Nanobody substitutions against the Letm1 RBD domain of mdm28

A helical lysine, with a long hydrocarbon stem and a charged tip, is the most distinctive residue of the site discussed here. It belongs to the target, the Letm1 RBD domain of the mitochondrial protein mdm28 from Schizosaccharomyces pombe.

Target sequence: QLRKTRNEVSNMLRSTLKSGKFTFSNETRESKEFRDFFQKVRTSGQSPSREELIEVCKYFKDDITLDNLSRAQLVAMCRYMNLNAFGTDPLLRYNIRHRMRQIRRDDRAIYIEGINSLSIPELFNACNSRGIRTQGLSPAKLKEELSVWLDMRIKHGIPSVILMLSNAFSYGYNEGTYDSRWDALQDTLASIPD

Starting nanobody, 119 residues: QWQLVESGGGLVQAGGSLRLSCTASGFTFSRYDFGWYRQTAGNEREWVAFIAKDGGTAYADSVKGRFTISRDNAKNTVYLQMNSLKPEDTAVYYCATSEYSGSTIKEYWGQGTPVTVSS

The two are predicted to dock like this:
């Protein structure tokens, strides 16, 4: 049931994110990191480096990202995260923010204790709550996916909402569509209109 | 220093059974999870079965109900019992484990043991 919901949400987010409009301050749009990233992905067809991707993500702080999601997108994200999707826009943003804080605390605990401390059911639940596809994947592959999530969140400080949005955006794609979660994040950011 | 050695492969008729062994050396066996994988010529390696350090198991859909993974910590050995074998099970079988250091993953693989299932 959640799997079917996530496929529906993923399709909706891909169509609406490309047609939507994120609003950024003039300071953000004029920054070197922001301009250089979008110039590369829009014009040259060259992939930005991981470092460039990390730097541009700093402009997608959780509050900014949440404020730029439409109600339909907020409802979709709540459904993707298995949260109550009824209520006002501020309530939906609060519910997403609250769940992300819970995941952040759990991320820190897993990072300290190590992924190998998780039982198979705990590993499944950890991946599932982070929007990582679990159907048909080995526990070893789930550990790889969770390890990448932890690296991006804890080591590199990628904001949680944009990362969850990236997982939702790319959900249901074939396993070989992206070489890495970093590529999926890049594709998600590239879909945001300037 | 860290080594995995598979054994027990061979030729078997369809419907038959075979038991693979994977003996580990150079590390504290009981602290690690193990998996069995298989590979046919020209294809990517395919996951078959997984056993956690606490004994929990998981299987690929293609082998569920036919294959059983087990471990014997006293012998530093992981087993794969393969029953009701089909020609499609013909492959080189590998055991593997992973070492996790923070977010870094290092994989260790055996050299493989070939299994042929004749029709």
């Amino acid at each position: 049931q959640l799997r079917k919901t996530r496929n529906e949400v993923s399709n909706m987010l891909r169509s609406t994110l490309k047609s939507g409009k994120f609003t950024f301050s003039n300071e953000t749009r004029e920054s070197k990191e922001f301009r250089d990233f979008f110039q590369k992905v829009r014009t040259s067809g060259q992939s930005p480096s991981r470092e460039e991707l990390i730097e541009v993500c700093k402009y997608f702080k959780d509050d900014i990202t949440l404020d730029n999601l439409s109600r339909a997108q907020l409802v979709a994200m709540c459904r993707y995260m298995n949260l109550n999707a009824f209520g006002t826009d501020p309530l939906l943003r609060y519910n997403i923010r609250h769940r992300m804080r819970q995941i952040r605390r759990d991320d820190r605990a897993i990072y300290i204790e190590g992924i190998n401390s998780l039982s198979i059911p705990e590993l499944f639940n950890a991946c599932n709550s982070r929007g990582i596809r679990t159907q048909g994947l080995s526990p070893a592959k789930l550990k790889e996916e969770l390890s990448v999530w932890l690296d991006m969140r804890i080591k590199h400080g990628i904001p949680s909402v944009i990362l969850m949005l990236s997982n939702a955006f790319s959900y249901g794609y074939n396993e070989g569509t992206y070489d890495s979660r970093w590529d999926a994040l890049q594709d998600t950011l590239a879909s945001i209109p300037d | 220093q860290w080594q995995l050695v598979e054994s027990g492969g061979g030729l078997v008729q369809a419907g038959g059974s075979l038991r693979l062994s994977c003996t580990a050396s150079g590390f504290t066996f009981s602290r690690y999870d193990f998996g069995w994988y298989r590979q046919t010529a020209g294809n990517e390696r395919e996951w078959v079965a997984f056993i956690a350090k606490d004994g929990g198991t998981a299987y690929a859909d293609s082998v569920k109900g036919r294959f059983t993974i087990s471990r014997d910590n006293a012998k530093n050995t992981v087993y794969l019992q393969m029953n009701s074998l089909k020609p499609e099970d013909t492959a080189v079988y590998y055991c593997a484990t992973s070492e996790y250091s923070g977010s870094t993953i290092k994989e260790y693989w055996g050299q493989g043991t070939p299994v042929t299932v004749s029709s």

Residues are numbered sequentially along each chain, without an antibody numbering scheme. Every structure and every effect on binding came from a computational prediction, and none was measured. Each variant was compared with the template, meaning the best design up to that point.

The first variant changed the binder's F to M at position 50 and K to H at 53, both in CDR2, and Y to L at 100 in CDR3. Predicted binding was weaker. Neither this variant nor the starting design had a reliable placement on the target, so contacts could not explain the difference.

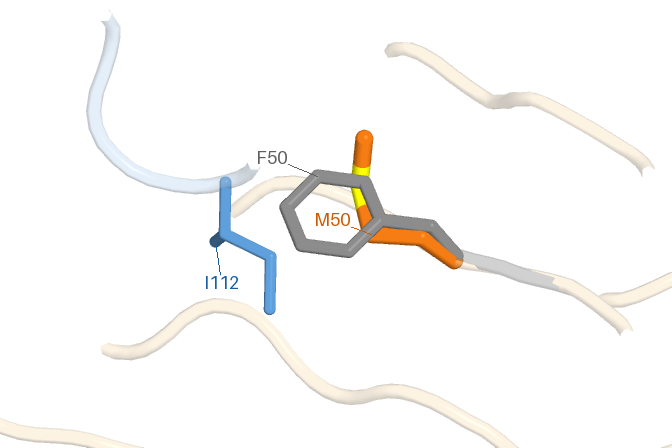
F to M at position 50 near target I112, with the old binder laid onto the new pose, the old side chain gray, the new one orange and the target residue blue. Here and below, any dashes link polar atoms that lie close in one sampled model; a bond that most other predictions lack is treated as absent in the text.

Y to W at position 100, made alone, was predicted to be harmful. It put a larger aromatic ring in CDR3, and the pose remained uncertain.

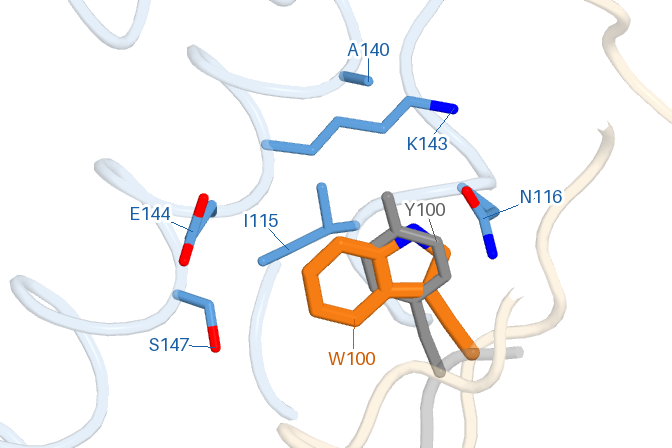
Y to W at position 100, with target I115, N116, K143, E144 and S147.

Three CDR2 substitutions came together: A to W at position 52, D to H at 54 and G to Y at 56. Computed binding went down. All three added rings to the loop, but no dependable pose emerged to show which mattered.

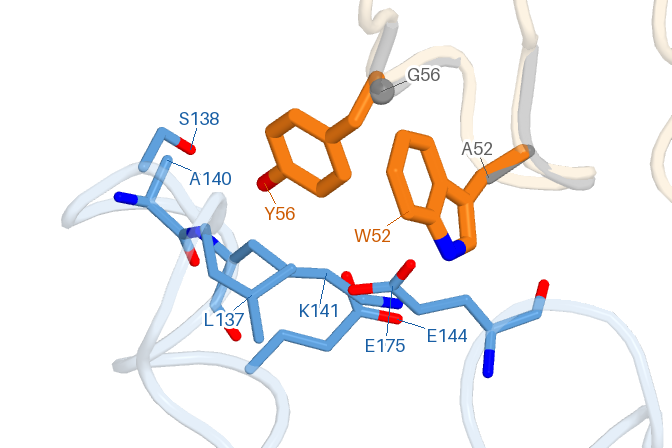
G to Y at position 56 and A to W at 52, overlaid near target L137, S138, A140 and E144.

With I to D at position 105, predicted binding weakened. A hydrophobic CDR3 side chain became a charged one, again without any trustworthy contacts to interpret.

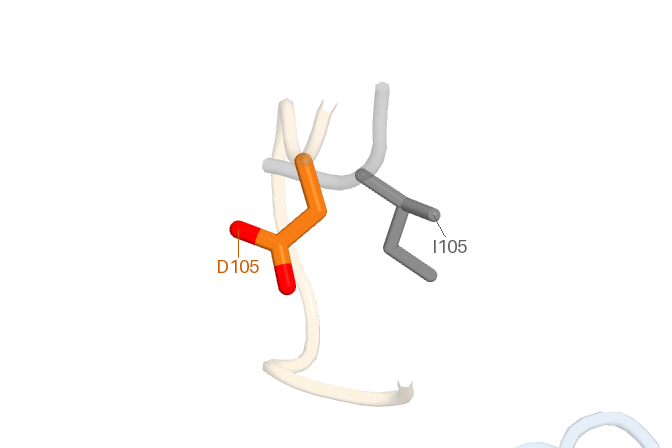
I to D at position 105 in overlay, with no target residue close enough to draw.

S to V at position 103, also in CDR3, was predicted to be helpful. The binder now took up a defined pose, in which V103 made a backbone hydrogen bond to target S147 and rested against target D151. Serine could offer the same backbone bond, so valine probably contributed through nonpolar packing or by restricting the loop's shape with its branched side chain. This variant became the template.

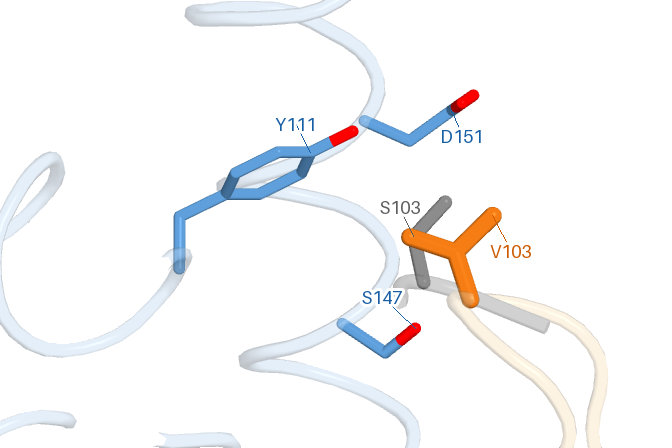
S to V at position 103, with target Y111, S147 and D151.

The next variant combined K to S at position 53, G to F at 56 and Y to H at 100, and the modelled interface deteriorated sharply. In the template, binder K53 and G56 had only grazed target N116 and I120, respectively, while Y100 lay against target N116 and K143. The defined pose was lost, with no single substitution identifiable as the cause.

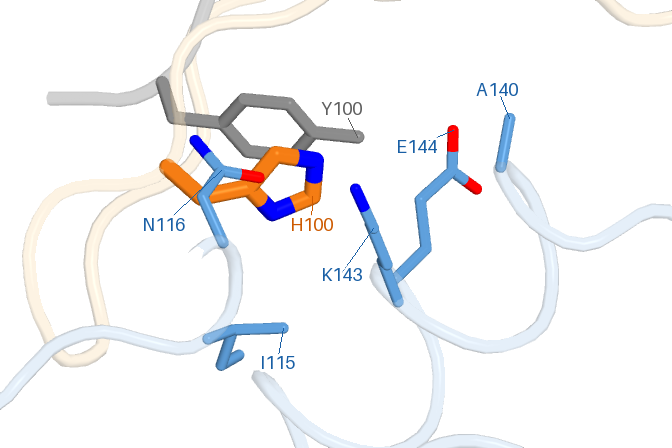
Y to H at position 100, with target I115, N116, A140, K143 and E144.

F to Y at position 50, G to K at 56 and Y to W at 100 together made predicted binding much weaker. Binder F50 had covered a nonpolar patch formed by target I120, P139 and A140, and the variant could no longer be placed reliably. A hydroxyl may have suited that patch poorly, though the new charge at 56 or the larger ring at 100 could equally have been responsible.

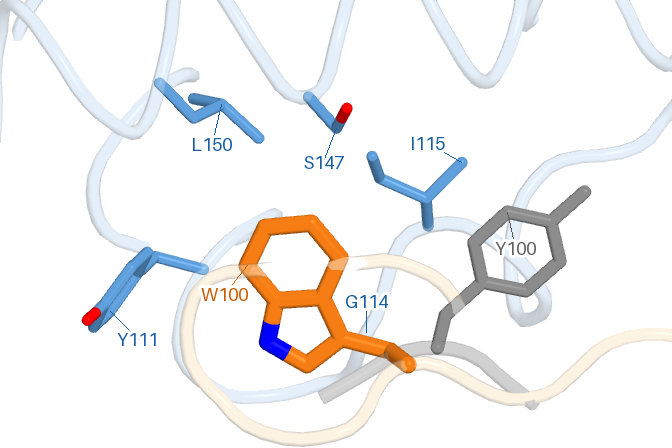
Y to W at position 100, overlaid near target Y111, I115, S147 and L150.

When D to W at position 33 in CDR1 was combined with A to I at 58 in CDR2 and Y to L at 100, computed binding fell steeply. Binder D33 had formed a salt bridge with target K143, and A58 had sat against target P139. Removing the charge pair or crowding the proline could each explain why the pose became uncertain, and the leucine's own effect could not be separated out.

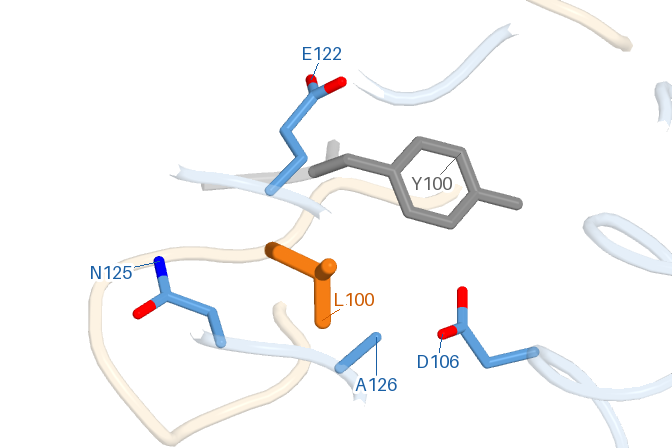
Y to L at position 100, overlaid near target D106, E122, N125 and A126.

K to F at position 53, A to F at 58 and V to S at 103 were jointly predicted to be very harmful. The variant gave up the valine beside target S147 and D151 and put a large ring where alanine had met target P139. Either change might have cost the binder its settled pose.

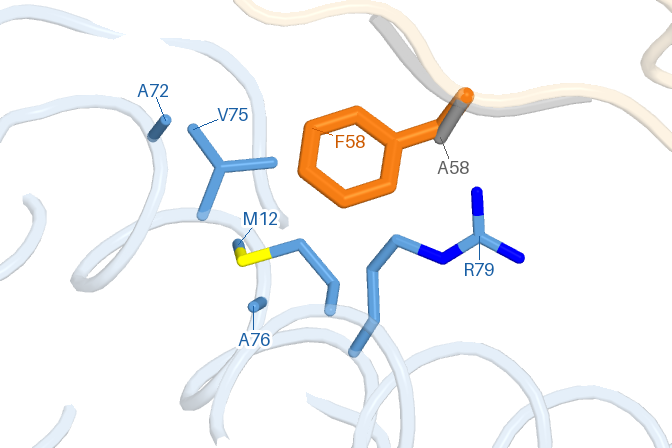
A to F at position 58, overlaid near target M12, A72, V75, A76 and R79.

Another variant carried K to F at position 53, E to Y at 99 and Y to S at 100. The modelled interface improved. Binder F53 leaned on target N116, which the lysine had only brushed. Y99 in CDR3, like the glutamate before it, found no consistent partner, and S100 kept only faint contact with target N116 and K143.

Elsewhere in CDR3, G102 gained a backbone-to-backbone hydrogen bond with target I115, V103 reached the same isoleucine, and I105 met target K143. Removing the bulky tyrosine at 100 may have let the loop settle differently, but no substitution was isolated. All three were carried into the new template.

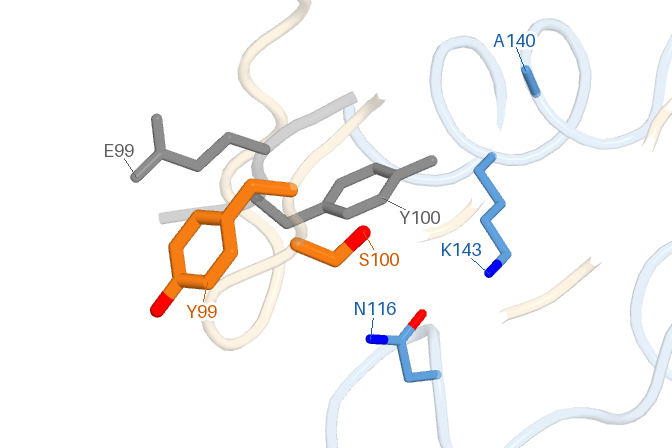
Y to S at position 100 and E to Y at 99, with target N116, A140 and K143.

I to T at position 105 sent computed binding far down. The isoleucine had lain against target K143 and S147, whereas threonine touched target E144. Binder G102 lost its bond to target I115, and V103 lost target Y111 and I115. New hydrogen bonds, from binder Y37 to target S138 and from binder G102 to target S147, did not compensate, nor did A58 reaching target I120. The larger, nonpolar isoleucine probably supported the loop better.

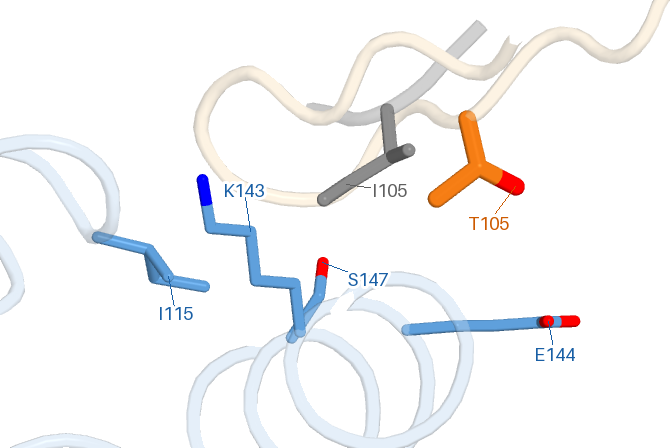
I to T at position 105, with target I115, K143, E144 and S147.

V to S at position 103, this time alone, left predicted binding much weaker. In this template the valine had nestled among target Y111, I115 and L150 while its backbone bonded to target S147. With serine the pose became unreliable, suggesting that a small polar side chain could not anchor the loop on that hydrophobic surface.

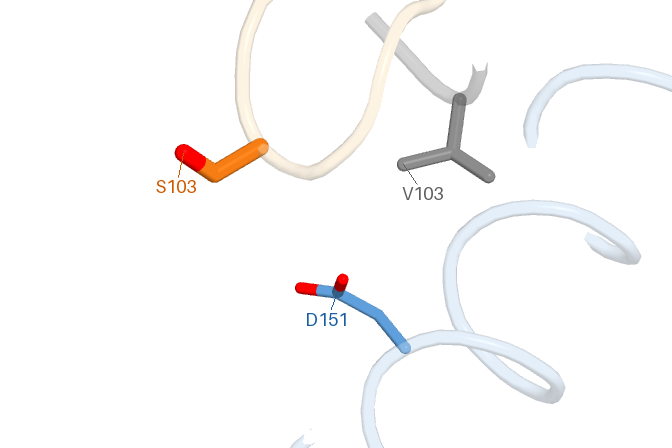
V to S at position 103, overlaid near target D151.

A to V at position 58 was predicted to be strongly harmful. Alanine had fitted against target P139, and just two extra methyl groups left the binder without a dependable placement. The likely reading is that there was little spare room beside the proline, which also fitted the earlier variants with I or F here.

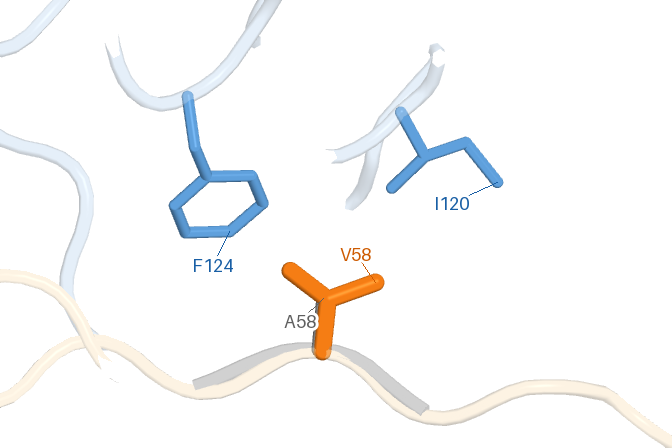
A to V at position 58, overlaid near target I120 and F124.

With F to V at position 50, A to W at 58 and V to I at 103, the modelled interface deteriorated badly. Two binder residues touching target P139 changed size at once, the side chain facing target Y111, I115 and L150 grew, and no clear pose survived. Whether isoleucine alone would be tolerated at 103 remained open.

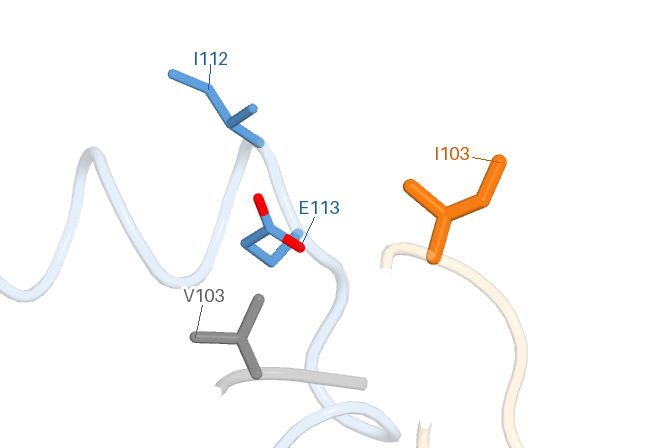
V to I at position 103, overlaid near target I112 and E113.

F to M at position 50, on its own, greatly lowered computed binding. The ring had spanned target I120, P139 and A140, and without it the placement was uncertain. Since methionine is also hydrophobic, the flat, rigid shape of phenylalanine seemed to matter.

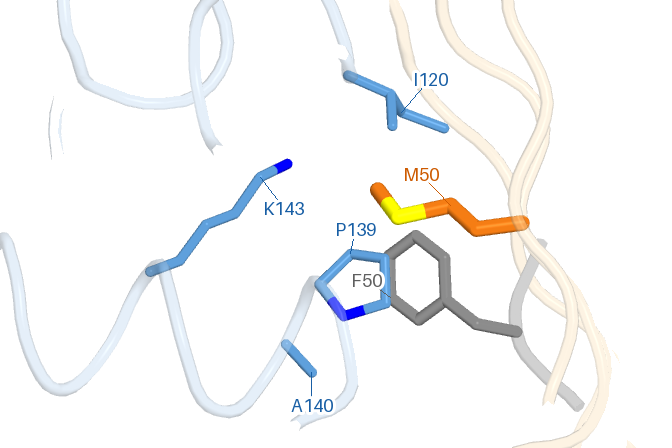
F to M at position 50, with target I120, P139, A140 and K143.

S to L at position 100 made predicted binding much stronger. Where serine had hardly reached target N116 and K143, leucine packed among target I115, K143, E144 and S147. Binder V103 exchanged target Y111 and I115 for V148 and D151, and I105 gained a backbone hydrogen bond to target E144, while G102 lost its bond to target I115.

Leucine plausibly filled the space between the target's isoleucine and the hydrocarbon stems of its lysine and glutamate. The two earlier variants with L100 had also replaced F50, or D33 and A58, which may have masked any benefit. This substitution was kept.

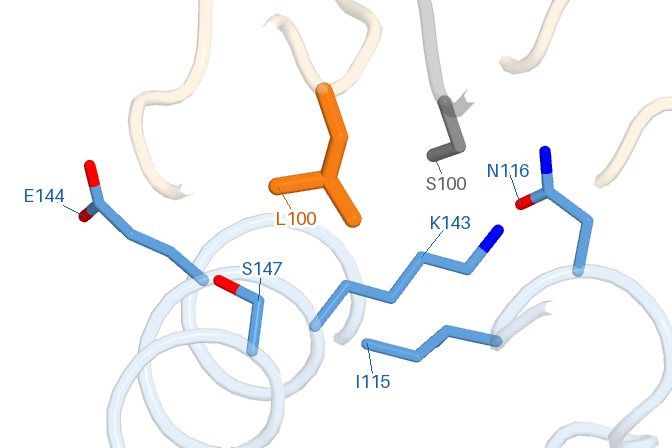
S to L at position 100, with target I115, N116, K143, E144 and S147.

That variant was the best overall, with a confidently modelled interface and far stronger predicted binding than the start. It carried K to F at position 53, E to Y at 99, Y to L at 100 and S to V at 103.

Final sequence: QWQLVESGGGLVQAGGSLRLSCTASGFTFSRYDFGWYRQTAGNEREWVAFIAFDGGTAYADSVKGRFTISRDNAKNTVYLQMNSLKPEDTAVYYCATSYLSGVTIKEYWGQGTPVTVSS

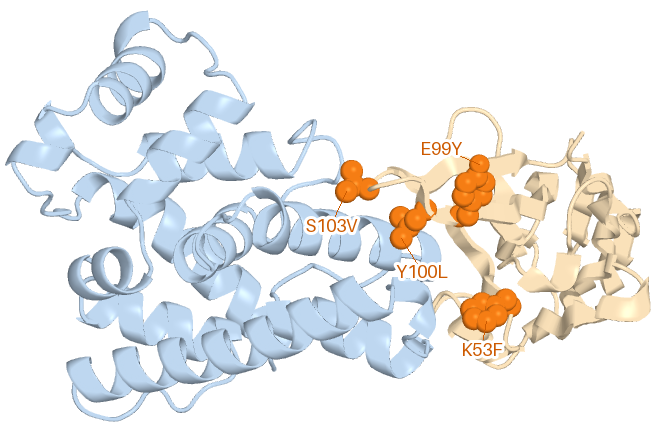
The whole final complex, with the target pale blue, the binder pale orange and the side chains that differ from the start as orange spheres.

Against this target, the predictions favored aliphatic side chains in CDR3: leucine at 100 against target I115 and K143, valine at 103 against S147, V148 and D151, and isoleucine at 105 against A140 and E144. The latter two also made backbone hydrogen bonds to the helix. Around target P139, they favored the binder's phenylalanine at 50 and small alanine at 58.

The modelled interface also included binder D33 paired with target K143, framework W47 lying along target L137, S138 and P139, and framework D61 hydrogen bonded to target Q135, although none of these was tested alone. F53 and Y99 were not among the main final contacts, and their individual value stayed unknown. The predictions argued against small polar residues at 103 or 105, extra bulk at 58 and replacing the ring at 50, and, more tentatively, against removing the acid that faced the target's lysine.